The starting design is a 73-residue minibinder directed at a bacterial dTDP-4-dehydrorhamnose 3,5-epimerase. All structures and binding outcomes described here are predictions from modeled complexes, not measurements.

Target sequence: MSFNESAQKKYAVQDYKPKRAIEGLEIVQLKRFNDDGGSMTELLRLDDGMAQALKGFKALQINYSVMEPLAIKAFHLHQRQTDVWYVPPADKLLLVVADVRKGSPSEGLVQRIVLGDGNSRLVRIPPGVAHGARNLRPATPTAIIYFVDVQFSTDETCDEGRLPWDHFGAQVWEVERG

Starting design: MSESERDAEDAREARAILARLYGADAVRMAWADDDDGILNVVVVIGDDPDDLDPTVYRVTPAELLAVFRAMAR

A model of the two together, with the target as the first chain:
């Protein structure tokens, strides 16, 4: 069957193959233990700093960050540092990650991941994967707890690289609509 | 008042609040559309190359005003 010219120019068959994930990006589902008075979630269990659930990750610094309603903070990029992010299930955050590692099997891949929003997950973000976030909530701040394997420094060992917030296109921050 | 006139008024009021909170030289604002044709304002706070991270908003003028009214006295 032939389509008219305007349709034919934009025609594409939907690809239902599973999308590749960024190499080394890891999502770990956490367990919540409930009782009559609330809940507890274990984030990391450490043995001499080594996280049992994240092979090869040594937690050397833990940060608590708050994002204001609707704010974007992006992009952060590390040469050596792995980030492990957690957003409480009562909060909601859009995480955008992009693989800028030259020669990576997933080079150029951009992923959008909603954290919190009723789920308790860790996201491991390896070095060379750019990452940024948007608080999707219009009136409520969102908490981020994140663990890193490189301690912050302002000297020549500083590993706090940056790319512009719109480096992968401003559209990565738009709310997806059907 | 038309929707475009209300958007412009909201953006002007938001700009005034932002200038008080951060100083006029630390804030950049621009108009932008998204893919759905919804008119947004892009606000960059801390547009200093020596700054750690700028904070960015890409929101409607009404959303921008609501956020920064809540921060202002």
């Amino acid at each position: 069957m032939s389509f008219n010219e305007s349709a034919q120019k934009k025609y594409a068959v939907q690809d239902y193959k599973p999308k590749r994930a960024i190499e080394g990006l890891e999502i770990v589902q956490l367990k919540r233990f409930n009782d009559d008075g609330g809940s507890m979630t274990e984030l990391l269990r450490l043995d001499d700093g080594m996280a049992q659930a994240l092979k090869g990750f040594k937690a050397l610094q833990i940060n608590y960050s708050v994002m204001e309603p609707l704010a974007i903070k992006a992009f952060h990029l590390h040469q050596r540092q792995t980030d492990v992010w957690y957003v409480p299930p009562a909060d909601k955050l859009l995480l955008v990650v992009a693989d800028v590692r030259k020669g990576s099997p997933s080079e150029g891949l951009v992923q959008r991941i909603v954290l919190g929003d009723g789920n308790s997950r860790l996201v491991r973000i390896p070095p060379g994967v750019a990452h940024g976030a948007r608080n999707l909530r219009p009136a409520t701040p969102t908490a981020i707890i994140y663990f890193v394997d490189v301690q912050f420094s302002t000297d020549e060992t500083c590993d706090e690289g940056r790319l512009p917030w719109d480096h992968f296109g401003a559209q990565v921050w738009e709310v997806e609509r059907g | 008042m038309s929707e475009s006139e209300r958007d412009a008024e909201d953006a002007r009021e938001a700009r005034a609040i932002l200038a008080r909170l951060y100083g006029a030289d630390a804030v950049r604002m621009a108009w932008a559309d998204d893919d759905d044709g919804i008119l947004n304002v892009v606000v960059v706070i801390g547009d200093d190359p020596d700054d750690l991270d700028p904070t960015v908003y890409r929101v409607t003028p009404a959303e921008l005003l609501a956020v920064f009214r809540a921060m202002a006295r």

The binder lays its third strand along the target strand spanning Leu70 to Lys73. Binder Val56 forms a backbone-to-backbone hydrogen bond with target Ile72 and packs against Ile72 and Trp165. Binder Arg58 also lies against Trp165, forms a salt bridge with target Glu174, and hydrogen-bonds through its backbone to target Arg134.

Binder Tyr57, Val59, Glu63 and Val67 surround target Leu70. Elsewhere, binder Asp53 meets target Lys73, His76 and Arg162, while binder Asp34 and Asp35 sit beside target Glu174. All mutations are in the binder, and each variant is compared with the baseline, the best design up to that point.

## Variant 1

Asp36→Ser + Val56→Ala + Val59→Leu + Glu63→Tyr ranks far worse than the starting design. The model finds no reliable binding arrangement, so the new contacts are unknown. Alanine removes most of the side chain that rests on target Ile72 and Trp165, while positions 59 and 63 both add bulk beside target Leu70. Asp36 has no persistent target contact in the baseline. Lost packing and crowding are both plausible causes, but they cannot be separated.

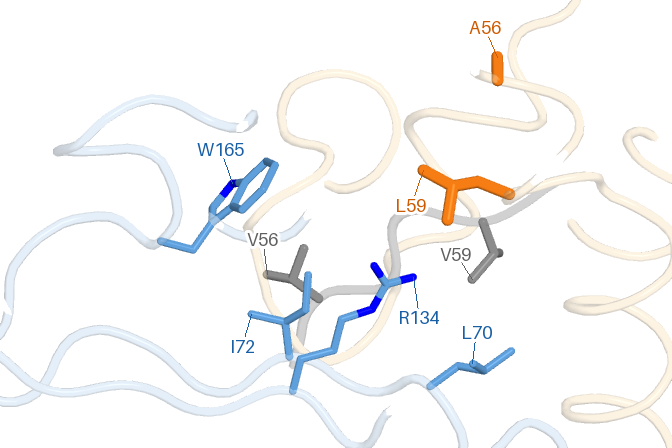
Val56→Ala and Val59→Leu, overlaid on the earlier design's pose near target Leu70, Ile72, Arg134 and Trp165, with old side chains in gray, new ones in orange and target residues in blue. Here and below, any dashes link polar atoms that lie close in one sampled model; the text goes by what most predictions agree on, which may be fewer bonds.

## Variant 2

Arg58→Ile leaves predicted binding essentially unchanged, and the baseline is retained. Isoleucine gives up the salt bridge with target Glu174 but keeps the backbone hydrogen bond to Arg134, and it extends the packing from Trp165 to Ile72 and Trp173. The added nonpolar contact may offset the lost charge pair. Binder Pro54 also gains a backbone hydrogen bond to target Lys73, while binder Glu63 leaves target Leu70.

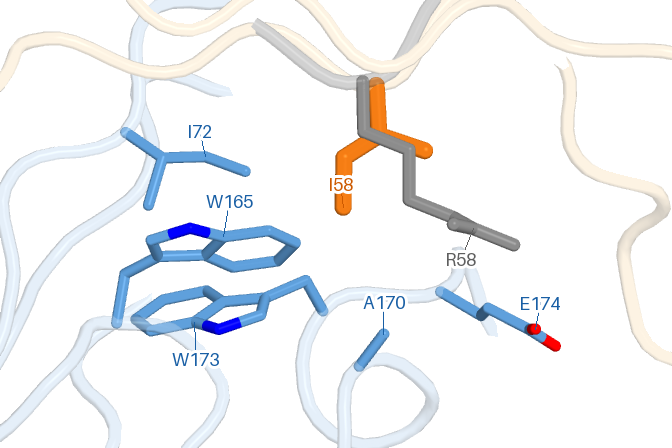
Arg58→Ile with target Ile72, Trp165, Ala170, Trp173 and Glu174.

## Variant 3

Val67→Ala reduces predicted binding and is not kept. Valine reaches from the binder's second helix to rest on target Leu70, whereas alanine only grazes Leu70 and Pro138. Binder Met71, one turn along the helix, also loses contact with target Glu68. The branched side chain probably helps seat this helix on the target.

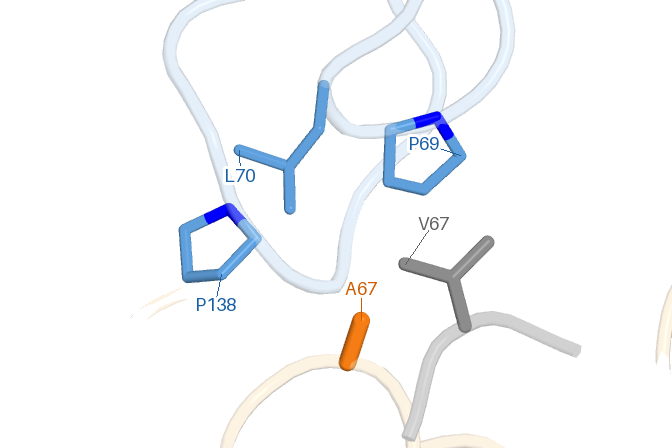
Val67→Ala with target Pro69, Leu70 and Pro138.

## Variant 4

With Val67→Lys, the design is a poorer predicted binder than the baseline. Lysine forms a salt bridge with target Glu68 and a hydrogen bond to the backbone of Pro69, but it no longer packs on Leu70. Binder Glu63 and Met71 lose their packing contacts too. Taken with the alanine result, this suggests that position 67 needs nonpolar contact with Leu70, which these polar bonds do not replace.

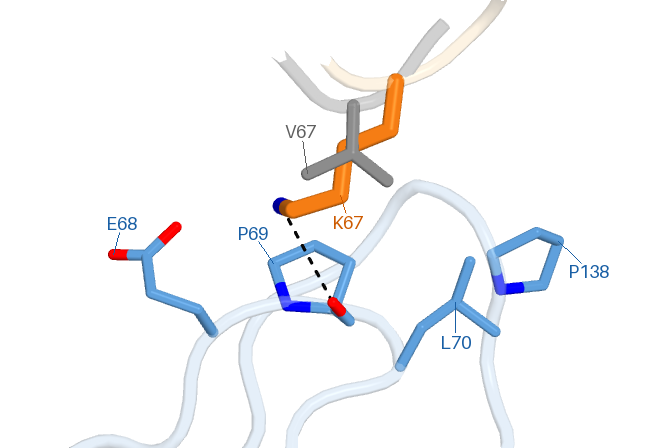
Val67→Lys with target Glu68, Pro69, Leu70 and Pro138.

## Variant 5

Asp35→Arg + Leu52→Glu + Asp53→Leu + Val56→Leu ranks far worse, and no dependable pose emerges. In the baseline, Asp35 hydrogen-bonds through its backbone to target Glu174, and Leu52 only brushes target Arg162. Leucine at 53 removes a negative charge beside target Lys73 and Arg162, and leucine at 56 changes the shape of a residue in the strand pairing. Either could be disruptive, although no single mutation can be blamed.

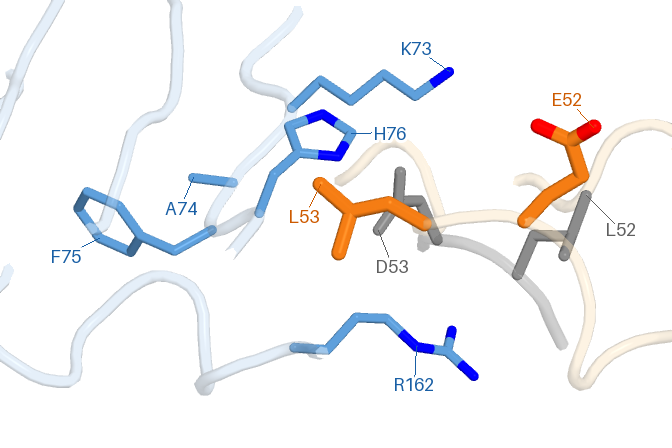
Asp53→Leu and Leu52→Glu with target Lys73, Ala74, Phe75, His76 and Arg162.

## Variant 6

Asp34→Gln + Leu52→Gln + Val59→Ile + Glu63→Asn gives much weaker predicted binding, so the starting design remains the baseline. The mutations remove a negative charge near target Glu174, make position 52 polar near Arg162, and alter both 59 and 63 where they meet Leu70. The variant cannot be placed on the target with confidence, leaving no new contacts to explain the loss.

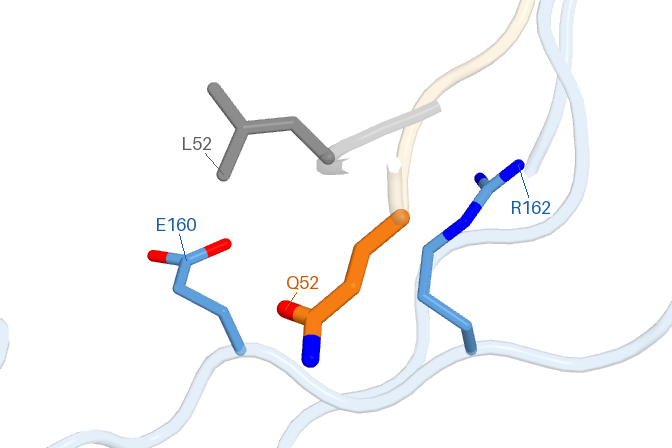
Leu52→Gln with target Glu160 and Arg162.

## Variant 7

Asp35→Ser improves predicted binding and becomes the baseline. The aspartate in this binder loop holds a negative charge close to the negatively charged target Glu174. Serine preserves the backbone hydrogen bond to Glu174 and adds one through its hydroxyl. The gain likely comes from replacing a repulsive neighbor with a small hydrogen-bond donor.

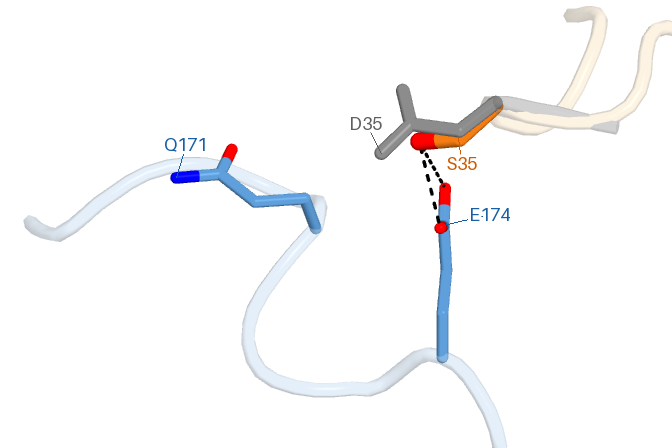
Asp35→Ser with target Gln171 and Glu174.

## Variant 8

Leu52→Pro ranks far worse than the Ser35 baseline and yields no credible pose. Leu52 makes no lasting target contact in that baseline, so lost contacts do not explain the result. Proline restricts the backbone and may, in this sequence context, disturb the loop that presents binder Asp53 to the target.

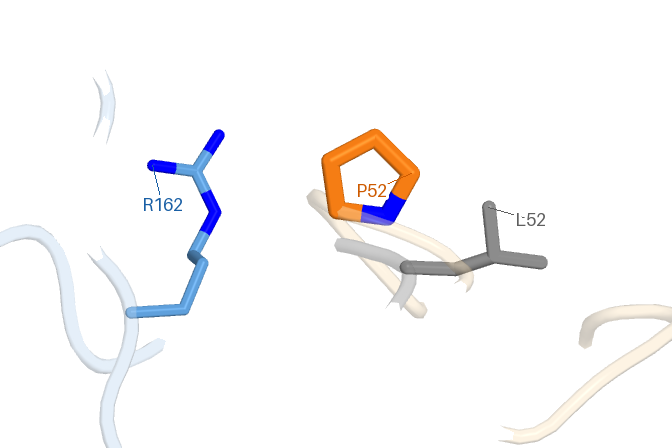
Leu52→Pro with target Arg162.

## Variant 9

For Ser35→Lys + Asp36→Glu + Val44→Gln + Val59→Glu, predicted binding is greatly reduced, and the baseline stands. Lys35 loses serine's hydrogen bonds to target Glu174, and Glu36 loses the salt bridge that Asp36 makes with target Arg177 in this baseline. Position 44 stays off the interface. Glu59 still lies against target Leu70 and gains a salt bridge with Arg134.

Target Trp165 now meets binder Asn40 in place of Val42, and binder Thr55 gains contact with target Ala71. Detachment of the loop at 35 and 36 may contribute to the decline, but the mutations are not tested separately.

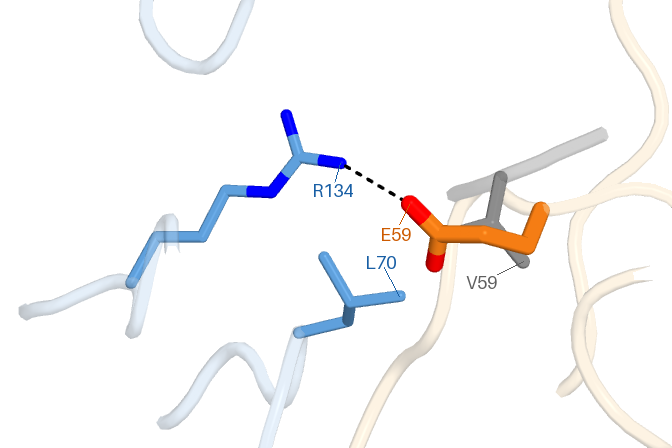
Val59→Glu with target Leu70 and Arg134.

## Variant 10

Arg58→Tyr makes a better predicted binder and is carried forward alongside Ser35. The backbone hydrogen bond to target Arg134 persists. Tyrosine packs against target Trp165, Ala170 and Glu174, and a hydrogen bond to Glu174 replaces arginine's salt bridge. Binder Asp53 gains packing and a hydrogen bond with target His76, while binder Thr55 and Val56 lose packing on Lys73 and Ile72, respectively.

Tyrosine appears to suit both sides of this site, with a ring for the nonpolar surface and a hydroxyl for the carboxylate. Isoleucine offers only the nonpolar part.

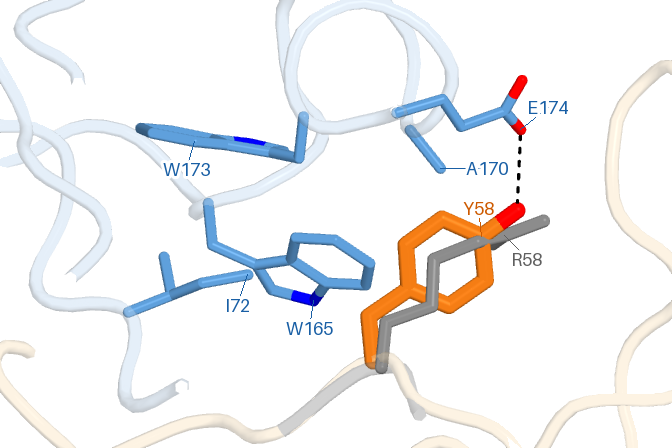
Arg58→Tyr with target Ile72, Trp165, Ala170, Trp173 and Glu174.

## Variant 11

Ala16→Glu ranks about level with the baseline and is not adopted. The position lies in the binder's first helix, where neither residue makes sustained contact with the target. The neutral result is consistent with a site away from the interface.

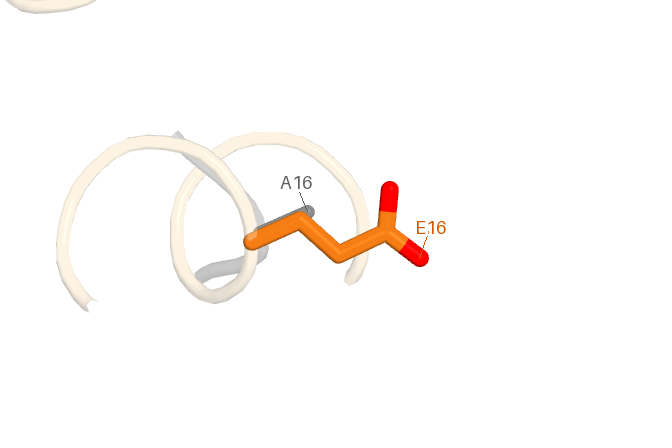
Ala16→Glu, with no target residue close enough to be drawn.

## Variant 12

Asp34→Ser + Thr55→Ala + Tyr58→Trp + Val59→Ala ranks far below the baseline. Ser34 loses aspartate's salt bridge with target Arg177 and most of its contact with Glu174. Position 55 touches the target only lightly with either residue. Trp58 extends its packing to target Trp173 but lacks tyrosine's hydrogen bond to Glu174, and Ala59 scarcely reaches Leu70.

Binder residues 52 and 53 also lose their packing on target Arg162, although a backbone hydrogen bond from 52 to Arg162 appears, along with packing of 53 on Lys73 and 67 on Pro69. The losses apparently outweigh the gains, but their individual effects are unresolved.

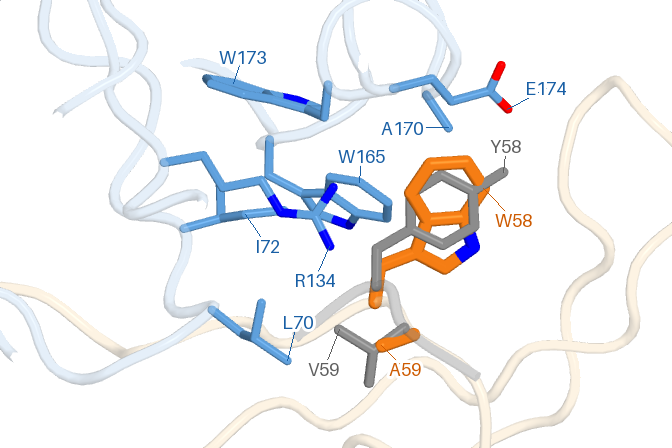
Tyr58→Trp and Val59→Ala with target Leu70, Ile72, Arg134, Trp165, Ala170, Trp173 and Glu174.

## Variant 13

Ser35→Tyr weakens predicted binding, so serine stays. Tyrosine keeps the backbone hydrogen bond to target Glu174 but not the side-chain one, and binder Asp53 loses its packing on target His76. Both side chains carry a hydroxyl, but tyrosine probably holds it too far from the backbone to meet Glu174.

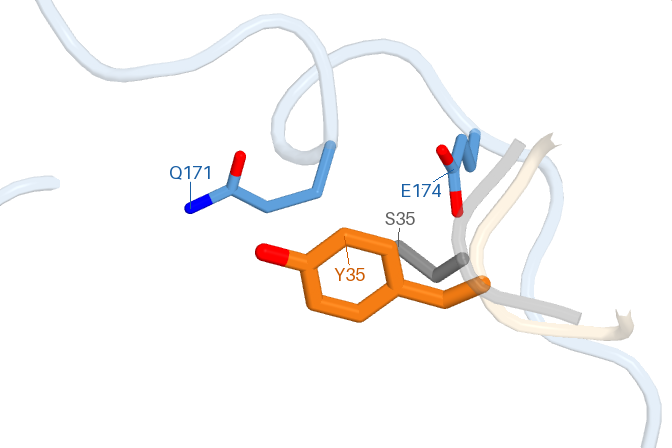
Ser35→Tyr with target Gln171 and Glu174.

## Variant 14

With Ala26→Arg + Asp33→Glu + Leu52→Pro + Met71→Lys, predicted binding is stronger, and all four mutations enter the baseline. Positions 26 and 33 have no stable target contact before or after. Pro52 exchanges leucine's packing on target Arg162 for a backbone hydrogen bond to it. Lys71, on the second helix, replaces methionine's packing on target Glu68 with a salt bridge. Binder Thr55 gains a hydrogen bond to target Lys73, and Val56 regains its packing on Ile72.

The new charge pair is a plausible contributor, but no variant isolates it. Leu52→Pro ranks far worse on its own in variant 8, so its effect seems to depend on the surrounding sequence, which now includes Tyr58 and the accompanying mutations.

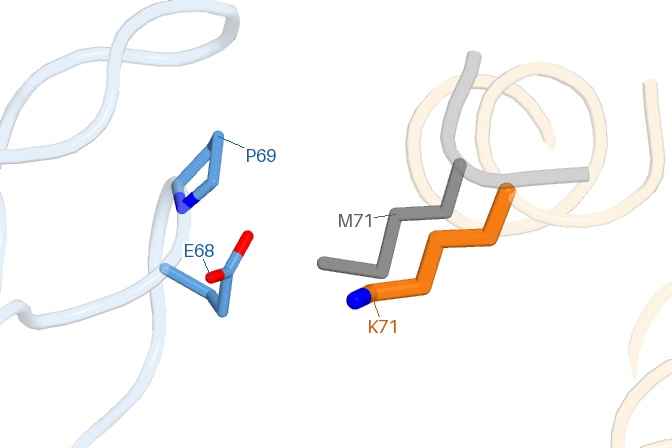
Met71→Lys with target Glu68 and Pro69.

## Variant 15

Val42→Asn ranks worse and is not retained. Both residues pack against target Trp165 from the binder's second strand, so the contacts alone do not account for the difference. A polar amide is probably a poorer partner for the indole ring, and asparagine also favors strand structure less than valine does.

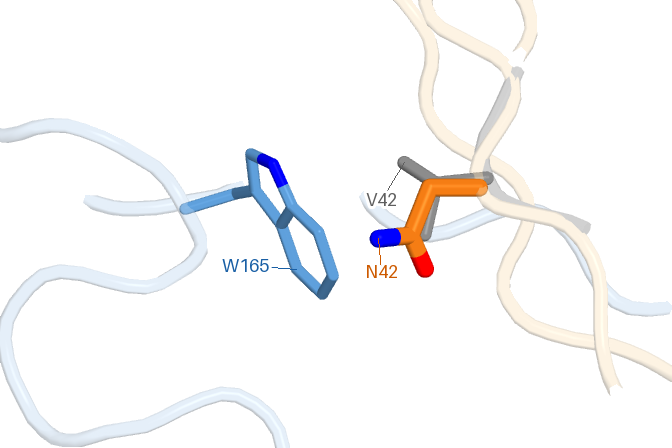
Val42→Asn with target Trp165.

## Final design

The best design overall is variant 14, which carries Ala26→Arg + Asp33→Glu + Asp35→Ser + Leu52→Pro + Arg58→Tyr + Met71→Lys. It ranks far better than the starting design, and its interface is predicted with confidence.

Final sequence: MSESERDAEDAREARAILARLYGADRVRMAWAEDSDGILNVVVVIGDDPDDPDPTVYYVTPAELLAVFRAKAR

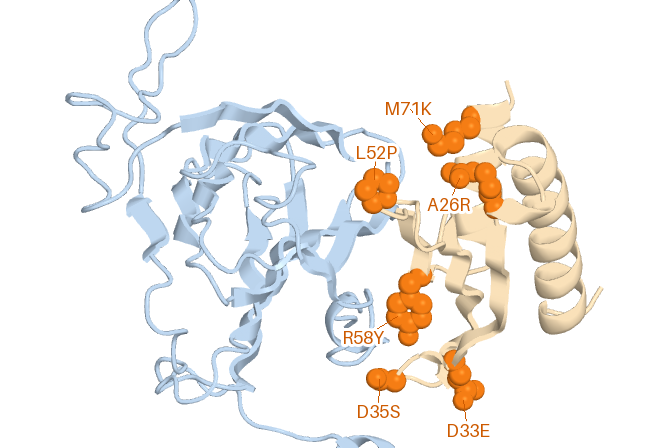
The final complex, with the target in pale blue, the binder in pale orange and the side chains that differ from the start as orange spheres.

## What the predictions favor

The predictions favor a binder strand paired with target Ile72 through the backbone of Val56, with nonpolar side chains on either side. Binder Val42 and Val56 cover target Trp165, while Tyr57, Val59 and Val67 cover Leu70. Single mutations support valine over alanine or lysine at 67, and over asparagine at 42. The evidence for valine at 56 and 59 comes only from combined mutations.

The clearest gains come from neutral hydrogen-bond donors facing target Glu174: a small serine at binder position 35 and a tyrosine at 58, whose ring also packs on Trp165 and Ala170. Complementary charges flank this core, with binder Asp53 pairing with target Lys73 and Arg162, and binder Lys71 with target Glu68, although neither is tested alone.

The changes to avoid are an acidic or bulky residue at 35, a polar residue at 42, and any loss of Leu70 packing at 67, even in exchange for a salt bridge. Proline at 52 is compatible with the final sequence but should not be assumed to transfer to others.